The target is a hemerythrin-like domain-containing protein from a Rhodospirillaceae bacterium.

Target sequence: MASKIGFVEWQDSFELGYQPLDDSRRFLVESLNDLSRALGDGDYSEGGRLSLRFINAARRHFAREEDILEVIEFPGREDHKAHHGKLITIAKNLEKLCQDHPDPEDVNRGFLELMNMLLDDVIQGDQDFRDYLPRD

Starting nanobody, numbered sequentially along its chain: QVQLQESGGGLVQAGGSLRLSCAASGSIFRPVRMGWYRQAPGKQRELVAAIFRRGPTSYANSVKGRFTISRDNAANTVYLQMNSLKPEDTAVYYCNVIDVDRSGEFVHYWGQGTQVTVSS

The predicted pose of the binder on its target:
């Protein structure tokens, strides 16, 4: 048995320095890693369930982030919203791939797409607004 | 309660300069963004410039290169230096502060406005 699906370890360099967002960003990474473990075990029923849990957590996090970016009128807020929509679409596709005769190669590819999009959105993209936040 | 008091408006000839000030007093806790909006008669209020506590600024395209925003964090005061003024800059200018209160909620505060009139 081999898990070929990667894990994301939370690093200090990921921190925005604003606890309400960093807490939910940590939760998303933990949810992604739980999903990775289930898919690595070939448990696609659990993978589907955890994909939905990830979707719901991501929606809550994105709603909070988008509200903050709107209130402070961050110039790049529409681009961030578009990236959030793409991540949700990718996660929904992974949930579907876990249903009705899952193909392990399709599921693995879907997960890697989700993981790469989360890293781009959470780590790279969020740095654009770091200096706009009330950090302490 | 929070009070925003604008000052520095007035009448000036085209090409002239004015400096607006806005001092925040009262229960301001963490003013993450301070800025200026303006509203001319018959028009909607528009953002002119904003400055964040940690340094980022933004400007409306119509004022870039002519206006400079700055803030004194210790005094909870924001300034707008307006150079090369044009008649189309005529408006009431409103100070705006976005504070993050002790419970972590974002709160908008608005000044009463100061008139800027650019003649000729």

Everything said here about structure and binding comes from computed predictions, not measurements.

The first step made the replacement Pro56Arg in the nanobody's CDR2, where proline rested against the target's Asp131 and Tyr132. The variant ranked worse, and the starting design remained the parent. No reliable binding pose emerged, perhaps because a long, charged side chain suited this spot poorly.

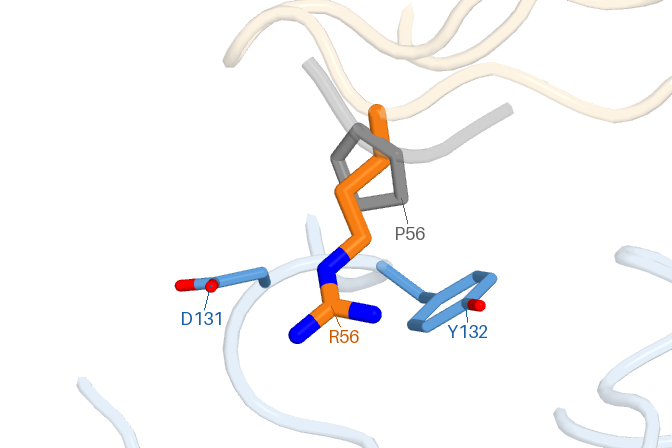
Pro56Arg beside the target's Asp131 and Tyr132, with the old side chain gray, the new one orange and target residues blue. Dashes in these pictures mark polar contacts in a single prediction; the text counts only contacts that most of the models share.

His108Phe changed a CDR3 residue that only grazed the target's Val71. Predicted binding was weaker, and the histidine stayed. The complex could not be modelled with confidence, which so marginal a contact does not explain.

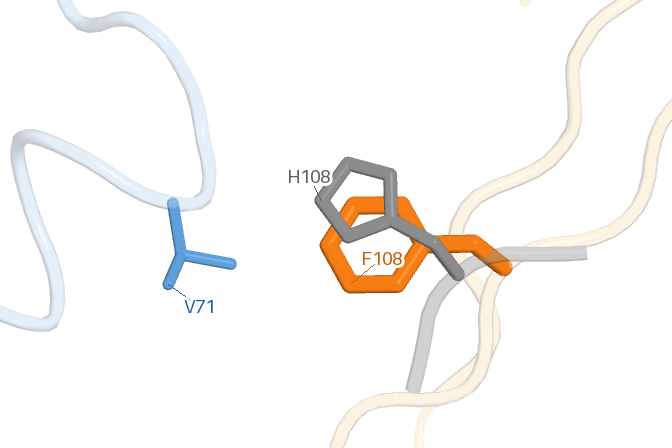
His108Phe near the target's Val71.

Next came Arg54Glu + Pro56Tyr + Ile98Tyr. Arg54 lay against the target's like-charged Arg135, Pro56 against Asp131 and Tyr132, and CDR3's Ile98 against Val71. The modelled interface deteriorated sharply, and the set was dropped. The pose was uncertain; the bulky tyrosines may have outweighed any relief of charge repulsion.

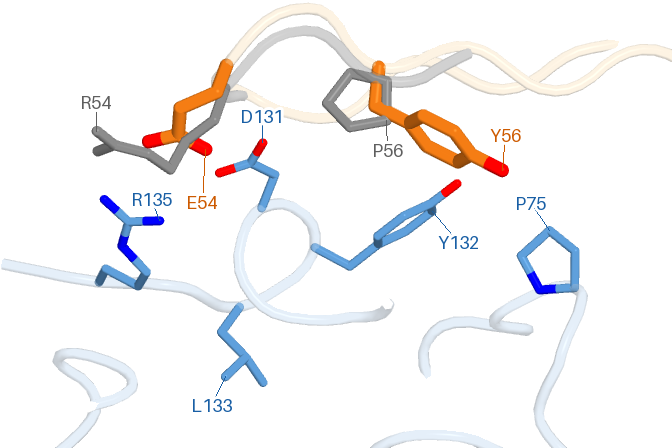
Arg54Glu + Pro56Tyr laid onto the parent's pose, near the target's Asp131, Tyr132 and Arg135.

Arg33Ile + Val100Arg altered a CDR1 arginine, which formed a salt bridge with the target's Glu73 and a hydrogen bond to Ile72's backbone, and a CDR3 valine that touched Pro134. The pair ranked worse and was discarded. It gave no dependable pose, and either replacement could have been responsible.

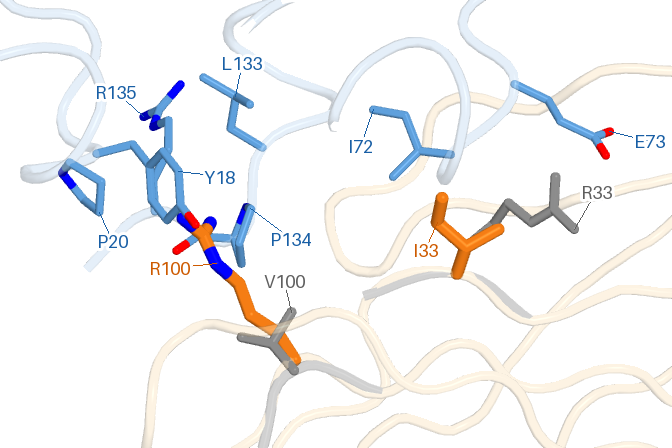
Arg33Ile + Val100Arg laid onto the parent's pose, near the target's Ile72, Glu73 and Pro134.

Phe52Tyr + Pro56Ala + Ser58Asn all fell in CDR2. Phe52 packed against the target's Ile72 and Tyr132, Pro56 touched Asp131 and Tyr132, and Ser58 had no lasting contact. The modelled interface improved, making this the parent.

Tyr52 kept the ring's packing and added a hydrogen bond to Ile72's backbone, Ala56 preserved proline's contacts, and Asn58 reached Pro75. The nanobody's Arg54 gained hydrogen bonds to the target backbone at Leu16 and Gly17, while Arg53 took its place near Arg135's positive charge. Its Arg30 lost a salt bridge to the target's Asp136, and Arg33 its backbone bond. The new hydrogen bonds plausibly outweighed these losses, though no single replacement could be credited.

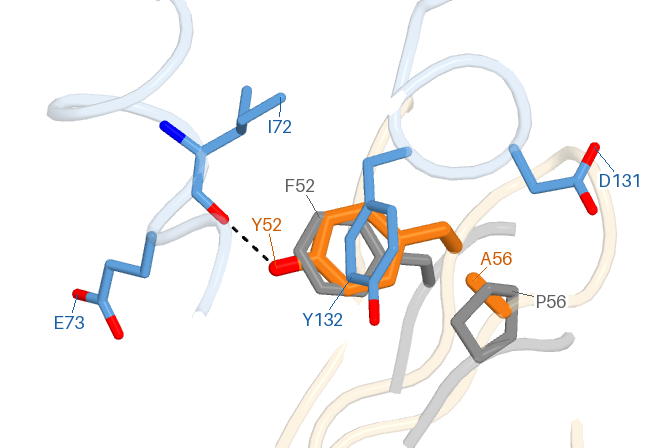
Phe52Tyr + Pro56Ala with the target's Ile72, Glu73, Asp131 and Tyr132.

Arg33Lys exchanged the residue that paired with the target's Glu73. Predicted binding was essentially unchanged, and the parent stood. Lysine made the same salt bridge, suggesting that either positive side chain served.

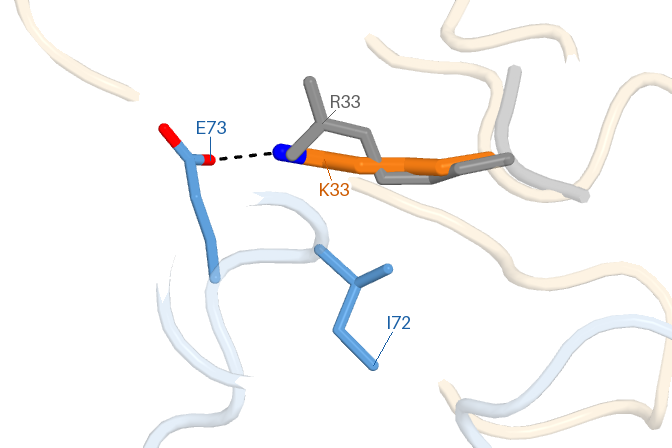
Arg33Lys beside the target's Ile72 and Glu73.

Ile98Leu moved the branch point of a side chain resting on the target's Val71. This ranked better and was carried forward. Leucine touched both Val71 and Ile72, probably fitting this hydrophobic stretch of helix more fully. Elsewhere, the nanobody's Asn58 gained a hydrogen bond to the target backbone at Glu73, and Arg53 settled against Arg135.

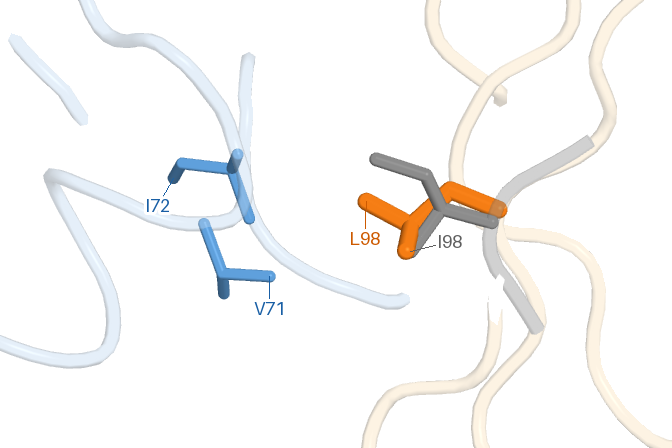
Ile98Leu against the target's Val71 and Ile72.

Phe106Leu replaced a CDR3 ring that lay across the target's Ile68, Val71, Ile72 and Pro134. Predicted binding was much weaker, so phenylalanine stayed. No trustworthy pose remained. Although hydrophobic, leucine was probably too small to span the patch from helix to loop.

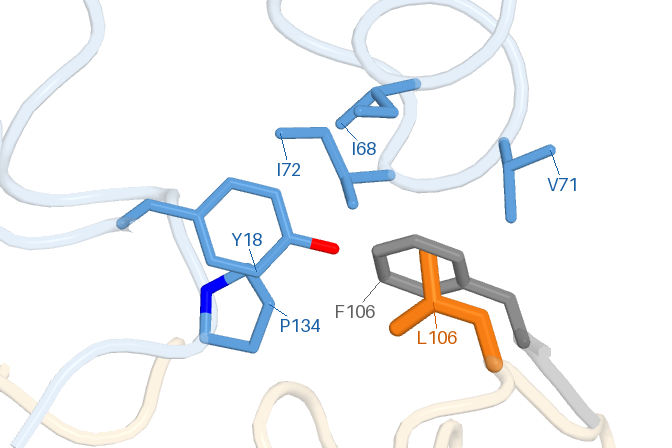
Phe106Leu among the target's Ile68, Val71, Ile72 and Pro134.

Val32Leu enlarged a CDR1 residue in contact with the target's Leu133 and Pro134. The modelled interface deteriorated, and valine was retained. Leucine traded Leu133 for Ile72. The nanobody's Arg33 gained contacts and Arg54 found a salt bridge to the target's Asp131, but Arg54 lost its bond to Leu16 and Arg53 left Arg135. The extra bulk may have shifted the neighboring loop.

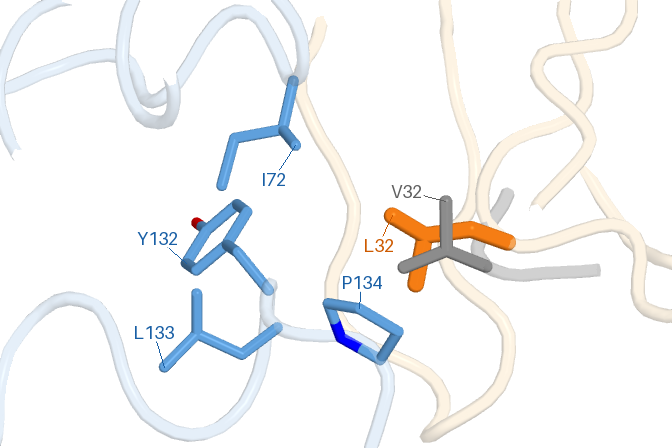
Val32Leu near the target's Ile72, Leu133 and Pro134.

The next step was Tyr52Phe + Leu98Ile + Val100Ile. Tyr52 bonded to the target's Ile72 and packed on it and Tyr132, Leu98 covered Val71 and Ile72, and Val100 touched Pro134. The variant ranked far worse and was set aside. Its pose was unresolved. Undoing earlier replacements at 52 and 98 probably contributed, while the effect at 100 could not be separated.

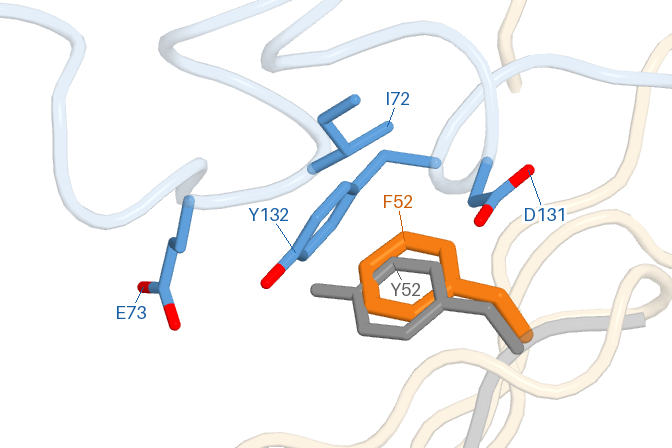
Tyr52Phe near the target's Ile72 and Tyr132.

Tyr52Pro + Gly55Asp + Leu98Arg changed the tyrosine and leucine that met at the target's Ile72, along with a CDR2 glycine that brushed Asp131. Predicted binding became far weaker, and none was kept. With no credible pose, the likely causes were the missing ring, an acid placed near an acid, and a charge on a hydrophobic patch.

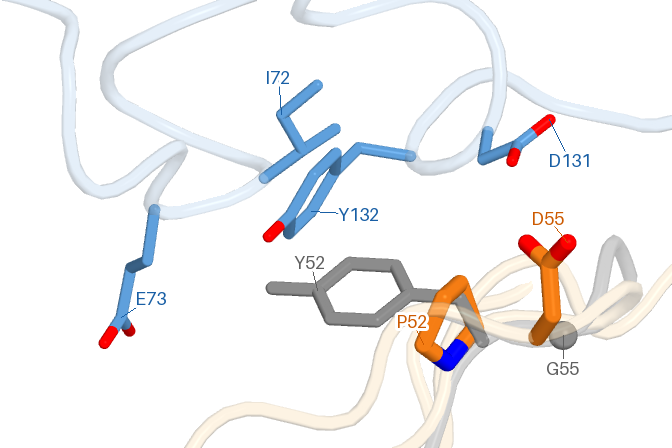
Tyr52Pro + Gly55Asp laid onto the parent's pose, near the target's Ile72, Asp131 and Tyr132.

Tyr52Trp enlarged the ring that sat against the target's Ile72 and Tyr132. The modelled interface deteriorated greatly, leaving the parent in place. Tryptophan still bonded to Ile72's backbone and touched Tyr132, but no longer packed on Ile72. The nanobody's Leu98, Asn58 and Arg53 lost contacts too. A hydrogen bond was apparently not enough when the ring fitted poorly.

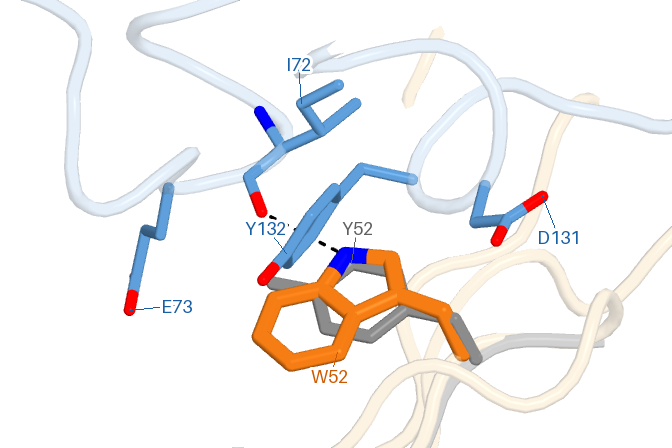
Tyr52Trp beside the target's Ile72 and Tyr132.

Arg30Lys + Tyr52Phe altered a CDR1 residue that skimmed the target's Arg135 and Asp136, and the tyrosine bonded to Ile72. The pair ranked worse and was not adopted. Lys30 remained peripheral, Phe52 kept its packing without the hydrogen bond, and Val32 slipped off the target's Leu133. The missing hydroxyl was the likeliest cause, though it was not tested alone.

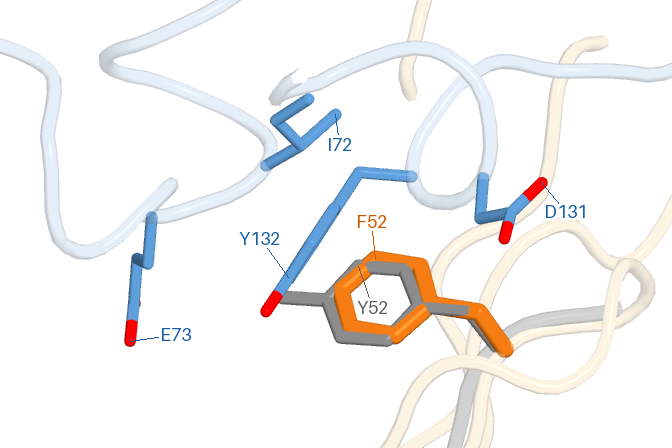
Tyr52Phe with the target's Ile72, Glu73 and Tyr132.

Tyr52Pro + Phe106Arg replaced both the ring on the target's Ile72 and Tyr132 and the ring on Ile68, Val71, Ile72 and Pro134. This ranked far worse, and both rings stayed. No convincing pose was found, presumably because neither newcomer offered a broad, flat, nonpolar face.

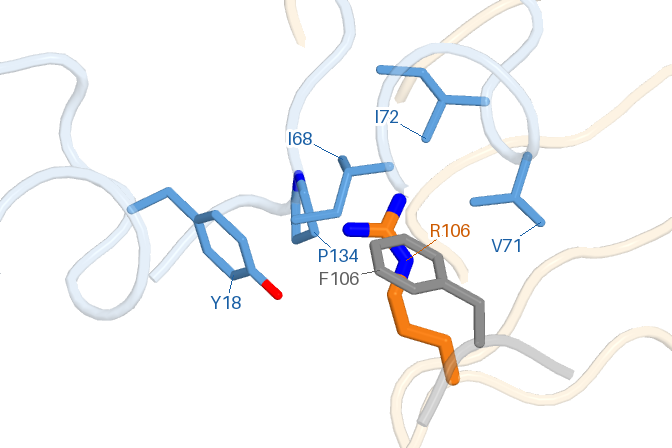
Phe106Arg laid onto the parent's pose, among the target's Ile68, Val71, Ile72 and Pro134.

Leu98Met put an unbranched side chain where leucine covered the target's Val71 and Ile72. The ranking barely moved, and leucine was kept. Methionine held only Ile72, and the nanobody's Val32 and Arg53 lost some packing. Reaching Ile72, as isoleucine had not, may have been what mattered.

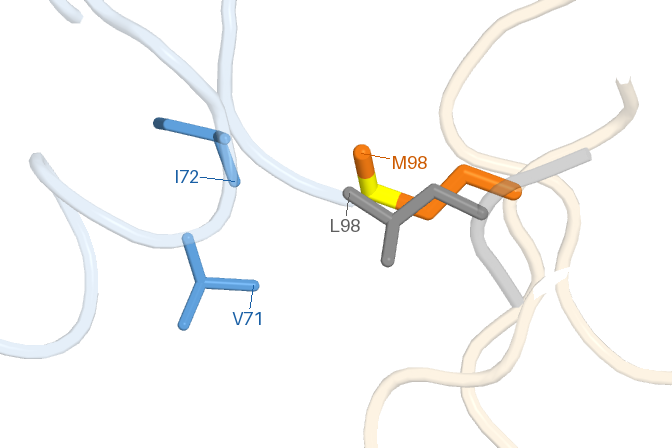
Leu98Met beside the target's Val71 and Ile72.

Arg33Phe + Arg53Ile removed two positive charges. In this parent, Arg33 paired with the target's Glu73 and bonded to Ile72's backbone, while CDR2's Arg53 pressed against the like-charged Arg135. Predicted binding was stronger, and the variant became the parent.

Phe33 packed on Ile72 and Glu73, and Ile53 stayed against Arg135. The nanobody's Arg30 now touched the target's Pro134 and framework Leu47 reached Glu73; Val32 moved from Leu133 to Ile72, and Phe106 left Pro134. Added packing and relieved repulsion probably more than repaid the lost salt bridge, but their shares were unknown.

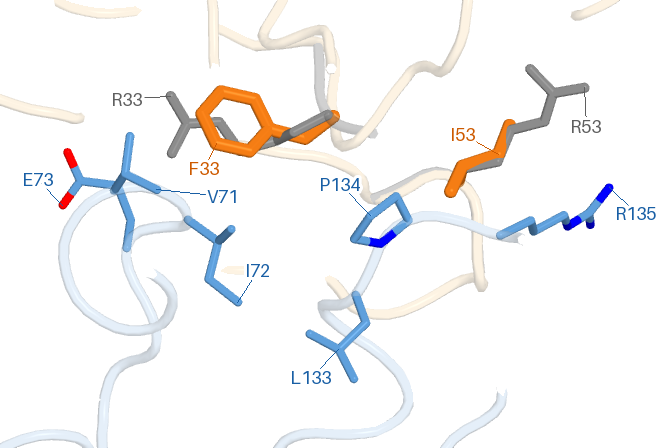
Arg33Phe + Arg53Ile near the target's Ile72, Glu73 and Arg135.

Val32Phe + Ile53Tyr + Asn58Tyr introduced three aromatic rings. Val32 touched the target's Ile72 and Pro134, Ile53 touched Arg135, and Asn58 bonded to Glu73's backbone while resting on Pro75. The modelled interface deteriorated, so the parent stood.

Phe32 additionally reached Ile68 and Leu133, but Tyr53 hardly met Arg135, and Tyr58 merely packed on Glu73. Despite new contacts elsewhere, the nanobody's framework Tyr37 lost its hydrogen bond to the target's Glu73, and Val100 left Pro134. The added bulk seemed to displace useful interactions.

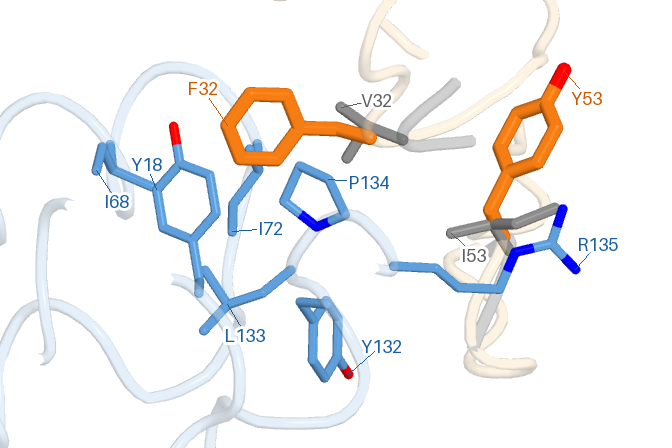
Val32Phe + Ile53Tyr near the target's Ile68, Ile72, Leu133, Pro134 and Arg135.

Arg54Glu + Gly55Ser + Ala56Leu changed consecutive CDR2 residues. Arg54, although near the target's positive Arg130, bonded to the backbone of Leu16, Gly17, Arg130, Leu133 and Pro134. Gly55 grazed Asp131, and Ala56 touched Asp131 and Tyr132. The variant ranked worse and was dropped.

Glu54 formed a salt bridge with Arg135, Ser55 made no steady contact, and Leu56 kept alanine's partners. The nanobody's Arg30 also regained its salt bridge to the target's Asp136. These charge pairs probably could not make up for Arg54's backbone network, since glutamate cannot donate hydrogen bonds to carbonyl groups.

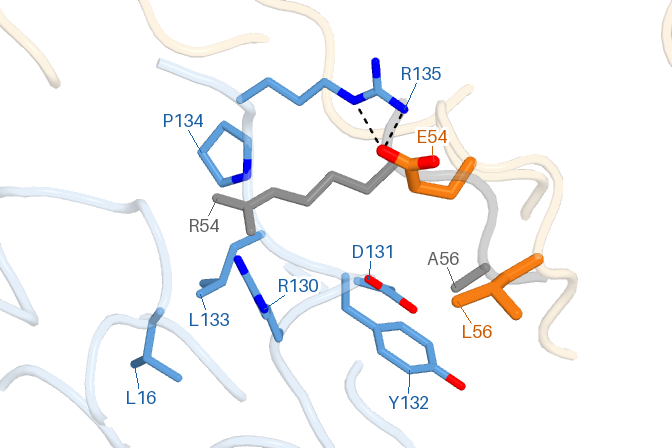
Arg54Glu + Ala56Leu near the target's Leu16, Arg130, Asp131, Tyr132 and Arg135.

The best design overall carried Arg33Phe + Phe52Tyr + Arg53Ile + Pro56Ala + Ser58Asn + Ile98Leu. It ranked far better than the start, with a confidently predicted interface.

Final sequence: QVQLQESGGGLVQAGGSLRLSCAASGSIFRPVFMGWYRQAPGKQRELVAAIYIRGATNYANSVKGRFTISRDNAANTVYLQMNSLKPEDTAVYYCNVLDVDRSGEFVHYWGQGTQVTVSS

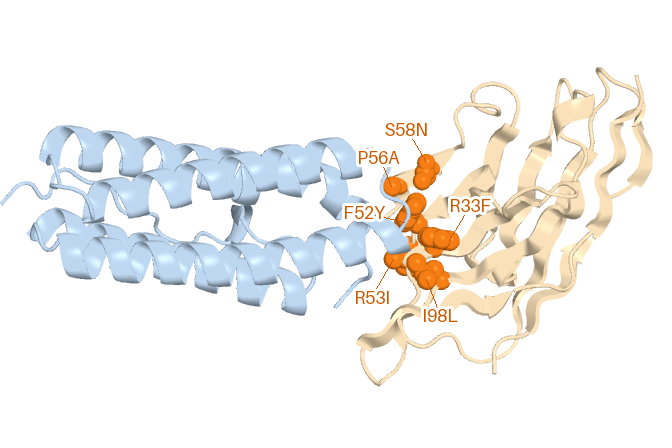
The final complex, with the target pale blue, the nanobody pale orange and side chains that differ from the start as orange spheres.

The predictions favored a close hydrophobic cover over the target's Ile68, Val71 and Ile72: phenylalanine at nanobody position 106, leucine or methionine at 98, and tyrosine at 52, combining packing with a backbone hydrogen bond. Compact valines at 32 and 100 suited the target's Pro134, and alanine at 56 suited Asp131 and Tyr132. Phenylalanine at 33 and uncharged isoleucine at 53, facing the target's Arg135, were favored as a pair. The preferred polar contacts came from the nanobody's Arg54 to the target backbone, and from its Tyr37 and Asn58 to Glu73.

The predictions argued against shrinking the ring at 106, enlarging the one at 52, adding bulk at 32, and placing arginine at 56 or phenylalanine at 108. Less certainly, since these replacements came in groups, they disfavored charges on the hydrophobic patch and giving up Arg54's backbone bonds for a salt bridge.